The target is an extensin-like C-terminal domain-containing protein.

Target sequence: MLVLLLVSGVLYLGWDRFRAFEAEHPEYFPWTPLSLGDPVGAFTDDKLAALADDAPHCRSLLAKARTGDRPAPPRRLSEPACGYEDGIEIGSAEGTRLAYGRLVTSCPVAAALALWERETLQPAAQKHFGERVVAIDHFGSFSCRRLYGRDEGPFSEHATADAVDIAGFRMESGATIPIVRDWPGDGREARFLREVRDGACDLFRTVLSPDYNEAHADHFHFDMAAGRPAGWSMCR

Starting nanobody, numbered sequentially along the chain: QLQLVESGGGLVQAGGSMRLSCAASGTVSVNAIGWHRQAPGKQRELVAKIVLGYTVYDDSVKGRFTISRDNTKNTVYLQMNSLKVEDTAVYYCAARALHNPDWDYWGQGTQVTVSS

In silico complex, binder last:
Amino acid sequence: MLVLLLVSGVLYLGWDRFRAFEAEHPEYFPWTPLSLGDPVGAFTDDKLAALADDAPHCRSLLAKARTGDRPAPPRRLSEPACGYEDGIEIGSAEGTRLAYGRLVTSCPVAAALALWERETLQPAAQKHFGERVVAIDHFGSFSCRRLYGRDEGPFSEHATADAVDIAGFRMESGATIPIVRDWPGDGREARFLREVRDGACDLFRTVLSPDYNEAHADHFHFDMAAGRPAGWSMCR
Amino acid sequence: QLQLVESGGGLVQAGGSMRLSCAASGTVSVNAIGWHRQAPGKQRELVAKIVLGYTVYDDSVKGRFTISRDNTKNTVYLQMNSLKVEDTAVYYCAARALHNPDWDYWGQGTQVTVSS
């Protein structure tokens, strides 16, 4: 009787401590719900990719994060591999968003961008330049094309707006940091660009940079790789 | 729509110079415009582009080729100096639409042949 009570008490206290730790660090665990207010963790990219299966939940996360994003009208094309039903119009300089101008992405990409802005981009800008980023230059999201414009083979993640091409940054001071100019070398801008590329690798399932190939010499490609297995990722 | 029409190709001796022109017409805004080439039996490769106002060159042509744009004529040029036999290829003008990640618009191509 007494031994059973002591063992039960130890097990209860151990469980209580685990639940407290889980609540303090939800990003450490794959089973905890995603929150865009949490730190980035090892399972954040998988949780973001899973939002593709729950558009209302994904939109609620953006609303709770006060991004200023809005649902986009569906895009329907004759090619069945192209288009989207649940696109997000990125809030350009609205809510918590930076200025993107016109951009429509999948909701998982929109959510990943929100985390990347807060957890990677702005901290890196403060670290390297002592100022904030105010605008993102980009080459867009949607393109109904196969990979590399081929006539056959798989469609690009751009075909469902599940990718975005980032071209550069405009700083609060008015300075610009275009990837095409500033990626080469080892200067301050180049170190910044590599840091923000590396941080995206914790969020997006595929991150391609100028290090990957010549086709990416002027941009970063971020995608959620919707057709790929959980835990799979590429960061180059 | 955007149409690209190349001109200026032909035969030139090694060490010579040639200028290609690409006249662009249409209503599509672009984020990049430039030149690709395809030698016989090889894949098409980027030669030079203007992207967001910045020029980018393939390593094989740096210092020899210059890309430029005349905004009043809506024309892009490729000045090719110190031509080598390995520069022999069909040269294509191409453009990437604003907020489009892929090269969607291509000219018909113009042959450049460098003889020794």
């Amino acid at each position: 009787m007494l031994v059973l009570l002591l063992v039960s008490g130890v097990l209860y206290l151990g469980w209580d401590r685990f639940r407290a730790f889980e609540a303090e660090h939800p990003e450490y665990f794959p089973w905890t719900p995603l929150s865009l207010g949490d730190p980035v963790g090892a399972f954040t990219d998988d949780k973001l990719a899973a939002l593709a299966d729950d558009a209302p939940h994904c939109r609620s996360l953006l609303a709770k994060a006060r991004t200023g994003d809005r649902p986009a009208p569906p895009r329907r094309l004759s090619e069945p591999a192209c288009g989207y039903e649940d696109g997000i119009e990125i809030g350009s300089a609205e809510g918590t968003r930076l200025a993107y101008g016109r951009l429509v992405t999948s909701c998982p990409v929109a959510a990943a961008l929100a985390l990347w802005e807060r957890e990677t981009l702005q901290p890196a800008a403060q670290k390297h330049f002592g100022e904030r980023v105010v605008a993102i230059d980009h080459f867009g999201s949607f393109s109904c094309r196969r990979l590399y414009g081929r006539d056959e083979g798989p469609f690009s993640e751009h075909a469902t707006a599940d990718a975005v091409d980032i071209a550069g940054f405009r700083m609060e001071s008015g300075a610009t940091i275009p990837i095409v100019r500033d990626w080469p070398g080892d200067g301050r801008e180049a170190r910044f660009l590599r840091e923000v590329r590396d941080g995206a690798c914790d969020l997006f399932r595929t991150v391609l940079s100028p290090d990957y190939n010549e086709a990416h010499a002027d941009h970063f490609h971020f995608d959620m790789a919707a057709g790929r297995p959980a835990g799979w990722s590429m960061c180059r | 729509q955007l149409q690209l029409v190349e001109s200026g190709g032909g035969l030139v001796q090694a060490g010579g110079s040639m200028r290609l022109s690409c006249a662009a017409s249409g209503t599509v805004s672009v984020n990049a415009i430039g030149w690709h080439r395809q030698a016989p039996g090889k894949q098409r490769e980027l030669v030079a582009k203007i992207v967001l106002g910045y020029t980018v060159y393939d390593d094989s042509v740096k210092g020899r080729f210059t890309i430029s744009r005349d905004n009043t004529k809506n024309t892009v040029y490729l000045q090719m100096n110190s031509l080598k036999v390995e520069d022999t290829a069909v040269y294509y003008c191409a453009a990437r639409a604003l907020h489009n990640p892929d090269w969607d618009y291509w000219g018909q191509g113009t042959q450049v042949t460098v003889s020794s």

All structures and binding effects described here are computed, not measured.

Round 1 makes the replacement Lys49Arg in the binder's CDR2, and the predicted effect on affinity is beneficial. Lysine forms a salt bridge with Asp218 in a target loop. Arginine keeps that bridge and adds a hydrogen bond to the backbone of target Glu214, probably because its broad guanidinium group can serve two partners at once. Although binder Asp104 loses its salt bridge with target Arg145, the variant becomes the incumbent, the best design so far and the basis for the next replacement.

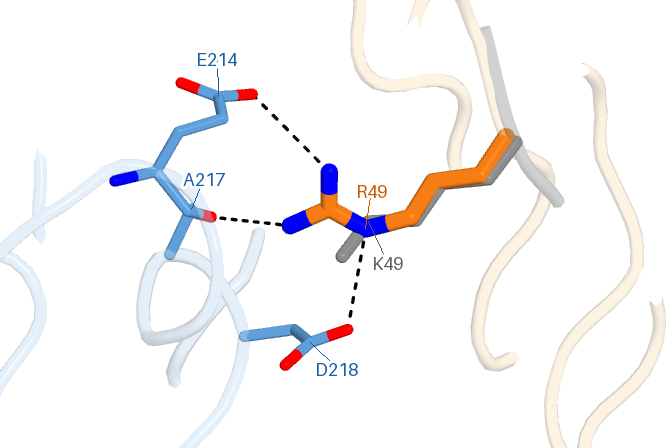
Lys49Arg, with the old side chain in gray, the new one in orange, and target Glu214, Ala217 and Asp218 in blue. In every panel, a dashed line is a polar contact in that particular model; some don't hold up in repeat predictions, and the text doesn't count them.

Round 2 sets Asp58Tyr, also in CDR2, against the incumbent, and the advantage in predicted binding goes to the variant. The aspartate has no stable contact, and in the starting design it lies near the like-charged target Glu214. Tyrosine rests against that glutamate. Exchanging a negative charge for a neutral, polar ring plausibly suits this acidic neighbor. Tyr58 is carried forward.

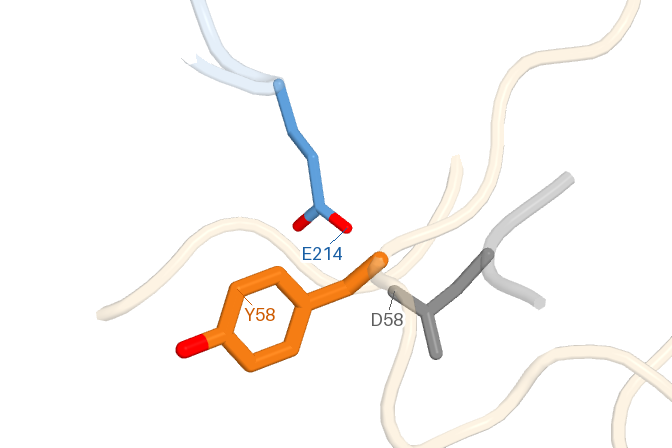
Asp58Tyr beside target Glu214.

Carrying the reversal Arg49Lys in round 3, the binder forms a modelled interaction weaker than the incumbent's. The salt bridge with target Asp218 survives, but the bond to the Glu214 backbone goes, and binder Pro101 loses contact with target Ser143 and His158. This supports the idea that arginine offers more than its charge. Arg49 stays.

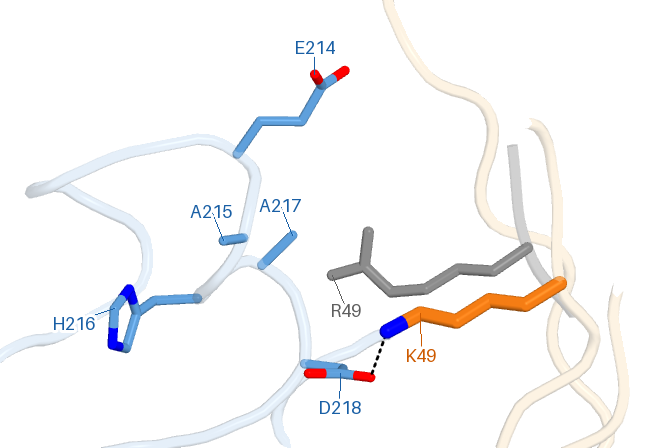
Arg49Lys with the target loop from Glu214 to Asp218.

In round 4, the CDR2 replacement Val51Ile is predicted to be a strongly affinity-reducing change. Both side chains lie against target Phe139 and Asp218, so the contacts do not explain the loss. There may be too little room for an extra carbon. Val51 is retained.

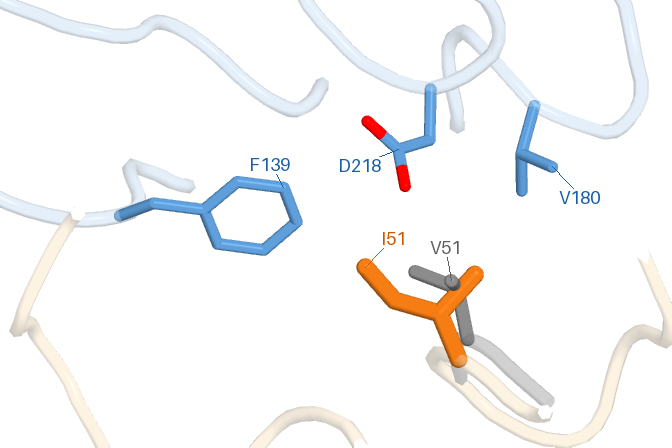
Val51Ile among target Phe139, Val180 and Asp218.

Round 5 moves to CDR3 with Pro101Tyr, and computationally this variant binds far less favorably than the incumbent. Proline nestles against the target stretch from Gly140 to Ser143 and against His158 in a helix. Tyrosine instead meets target Tyr148, Ala215 and His216, and the binder shifts position. Binder Arg49 trades its links to Asp218 and the Glu214 backbone for a salt bridge with Glu214. The large ring apparently cannot use proline's niche, and the contacts gained elsewhere do not compensate. Pro101 stays.

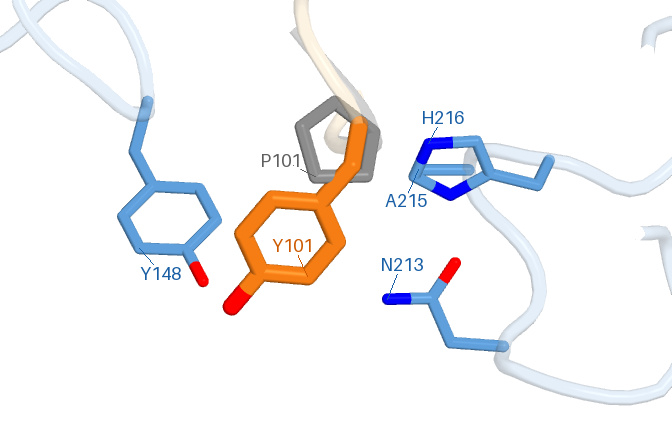
Pro101Tyr, with the old binder laid onto the new pose, near target Tyr148, Asn213, Ala215 and His216.

Round 6 tries Leu52Trp in CDR2, and the computed effect on affinity is beneficial. Leucine touches only target Phe139. Tryptophan keeps that contact and also reaches Asp137, Ala167 and Pro178, all in target strands. The wide indole ring likely helps by covering more of this largely nonpolar surface. Trp52 joins Arg49 and Tyr58 in the incumbent.

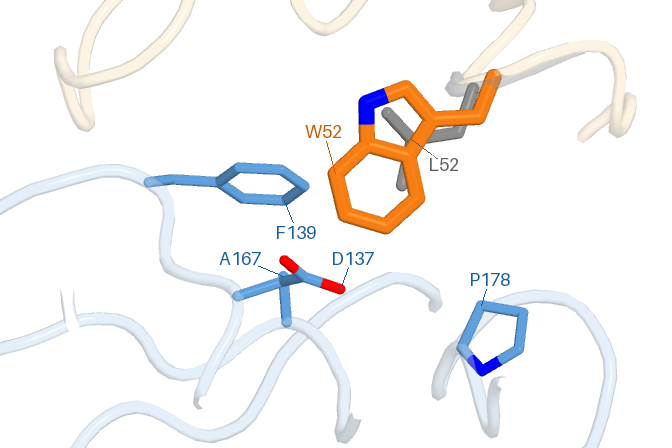
Leu52Trp with target Asp137, Phe139, Ala167 and Pro178.

Round 7 compares Pro101Phe with the incumbent, and predicted binding favors the incumbent by a wide margin. Phenylalanine still touches target Ser143 and His158, adds Arg145 and Asp165, and makes a main-chain hydrogen bond with Phe139. However, it gives up proline's contacts with Gly140, Ser141 and Phe142, while binder Trp52 parts from target Asp137. With two aromatic residues faring poorly, proline's compact shape or rigid backbone seems to matter.

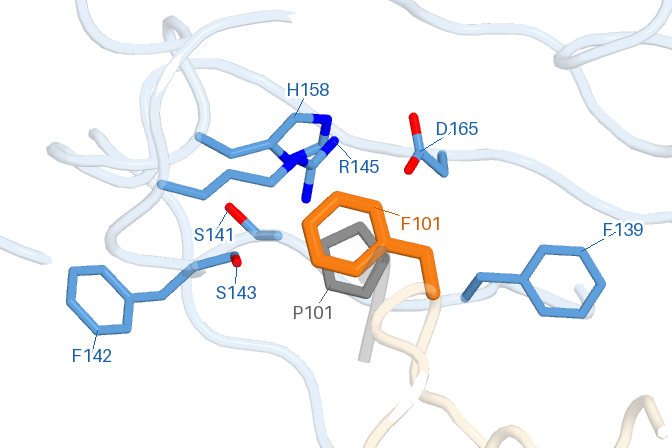
Pro101Phe amid target Phe139, Ser141, Phe142, Ser143, Arg145, His158 and Asp165.

With Val51Asn in round 8, the binder is expected to hold the target far more weakly than the incumbent does. Valine at this stage contacts only target Asp218. Asparagine keeps that contact, hydrogen-bonds to the aspartate and touches target Val180, but neighboring Trp52 loses target Asp137 and Ala167. The new bond may not repay that disturbance and the cost of removing water from an amide. Together with the isoleucine result, this suggests a site particular about shape, and valine remains.

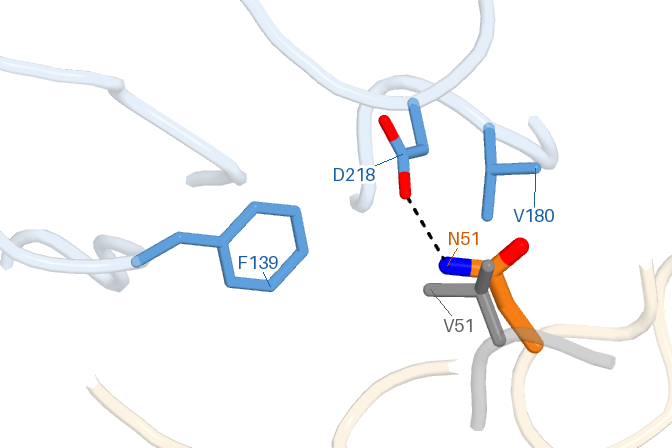
Val51Asn with target Phe139, Val180 and Asp218.

In round 9, Asp102Ser in CDR3 is modelled as an affinity-neutral change. Aspartate hydrogen-bonds to target Ser143 and leans against Arg145, whereas serine hydrogen-bonds to both. Elsewhere, two of the incumbent's bonds to the target backbone disappear, from Arg49 to Ala215 and from His99 to His138. Gains and losses may cancel, and a negative charge seems unnecessary here. The incumbent keeps Asp102.

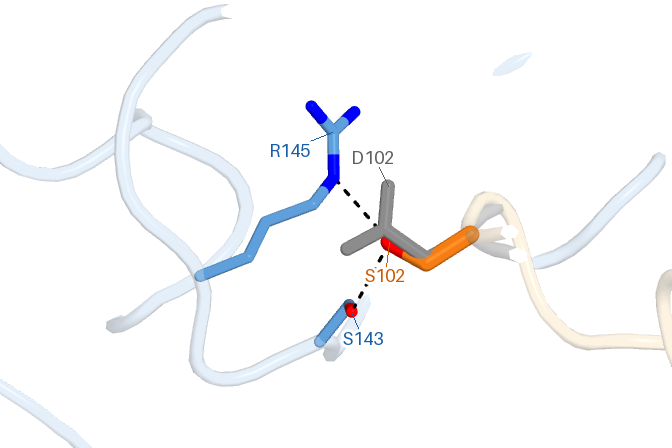
Asp102Ser beside target Ser143 and Arg145.

Round 10 introduces Arg49Val, and in the computation this variant binds less favorably than the incumbent. Arginine now bonds to the backbones of target Glu214 and Ala215 as well as pairing with Asp218. Valine makes no lasting contact, presumably because it has neither the reach nor the polar groups for this loop. It is not adopted.

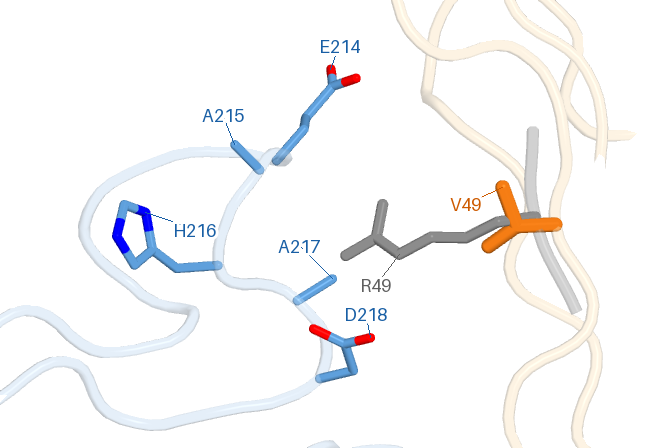
Arg49Val with target residues Glu214 through Asp218.

Round 11 makes the CDR3 replacement His99Pro, whose predicted effect on affinity is severely detrimental. Histidine lies against target His138 and hydrogen-bonds to its backbone. Proline touches Gly140 instead, and the binder settles differently, with Arg49 losing target Ala215 and Trp52 losing target Pro178. Proline restricts the backbone and lacks an amide hydrogen, so it may distort CDR3 at this position. His99 stays.

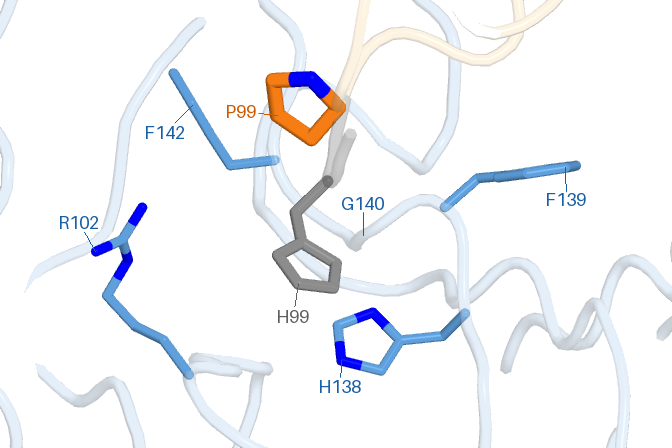
His99Pro near target Arg102, His138, Phe139, Gly140 and Phe142.

Round 12 weighs Arg49Ala against the incumbent, which has a large advantage in predicted binding. Alanine's methyl group cannot reproduce arginine's bonds to target Glu214, Ala215 and Asp218. The variant cannot be placed reliably on the target, so its contacts are unknown, but the result fits an anchoring role for Arg49.

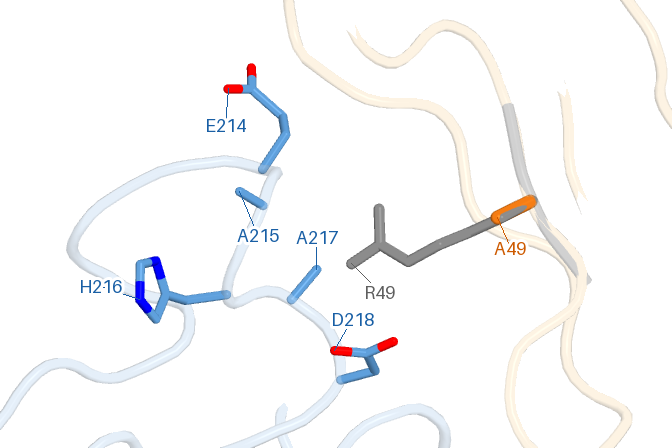
Arg49Ala, with the variant laid onto the earlier design's pose, beside target residues Glu214 through Asp218.

Carrying Tyr58Phe in round 13, the binder forms a computed interaction far weaker than the incumbent's. Either ring sits against target Glu214, and the one contact lost is elsewhere, between binder His99 and the target His138 backbone. That hardly explains so large a drop. The hydroxyl appears to matter, which suggests that the gain in round 2 involves more than removing a charge and adding a ring. Tyr58 is retained.

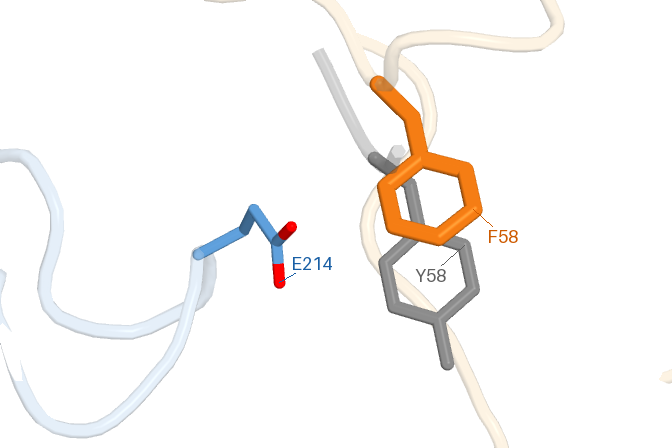
Tyr58Phe next to target Glu214.

In round 14, His99Tyr is predicted to leave affinity about the same. Tyrosine gives up the hydrogen bond to target His138, but still lies against that residue and also reaches target Arg102. The bond thus looks replaceable, and proline's penalty more likely arises from its effect on the loop. The incumbent is unchanged.

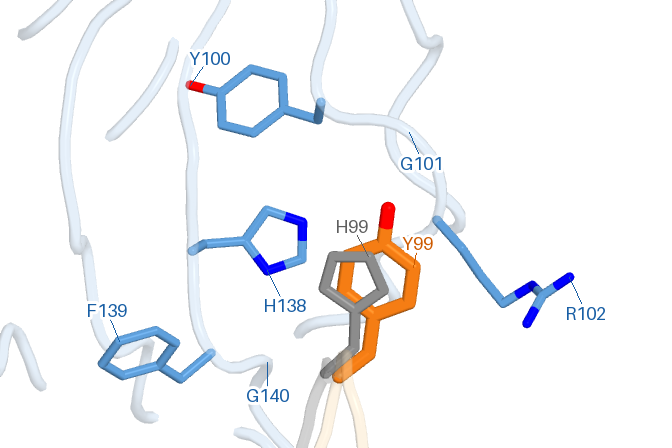
His99Tyr with target Tyr100 through Arg102 and His138 through Gly140.

Round 15 tests Leu98Lys in CDR3, and computationally the variant binds comparably to the incumbent. Leucine only grazes target His138 and Phe139, and lysine finds no consistent partner. Binder His99 again loses its bond to the target backbone. Position 98 probably lies at the rim of the interface, where a charge can remain in water. Leu98 stays.

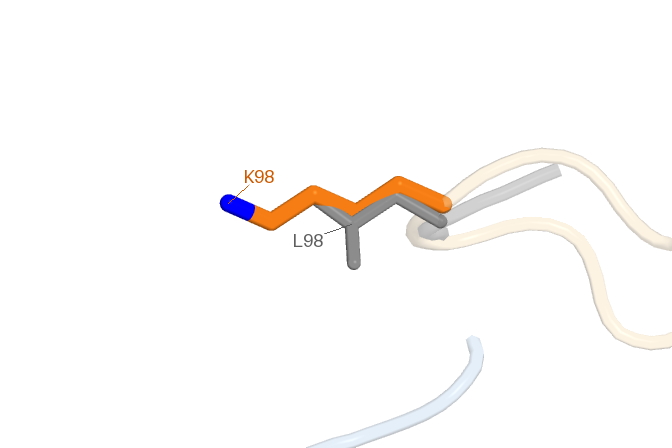
Leu98Lys, with no target residue near enough to be shown.

The best design overall carries Lys49Arg, Leu52Trp and Asp58Tyr. It is predicted to bind far better than the starting nanobody, and its interface is modelled with confidence.

Final sequence: QLQLVESGGGLVQAGGSMRLSCAASGTVSVNAIGWHRQAPGKQRELVARIVWGYTVYYDSVKGRFTISRDNTKNTVYLQMNSLKVEDTAVYYCAARALHNPDWDYWGQGTQVTVSS

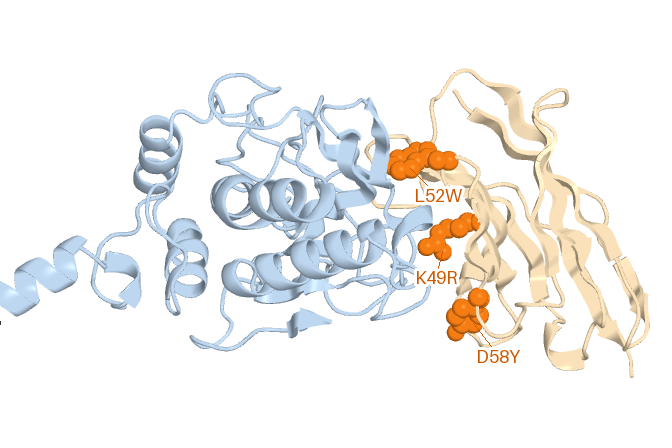
The whole final complex, with the target in pale blue, the binder in pale orange, and the side chains that differ from the start as orange spheres.

Against this target, the predictions favor a binder that engages three areas. At the acidic loop from Glu214 to Asp218, they favor arginine at binder position 49, combining a salt bridge with bonds to the target backbone. They also favor a small valine at 51 and a tyrosine, hydroxyl included, at 58. On the strands around target Phe139, they favor a broad tryptophan at 52. Along the target stretch from Gly140 to Ser143, they favor a compact proline at 101. Binder Asn31, Tyr54, Arg96 and Asn100 also contact the target, but their preferences are untested.

There is some predicted freedom at binder positions 98 (leucine or lysine), 99 (histidine or tyrosine) and 102 (aspartate or serine). The predictions argue against shortening Arg49, putting isoleucine or asparagine at 51, removing the Tyr58 hydroxyl, introducing proline at 99, or placing an aromatic ring at 101.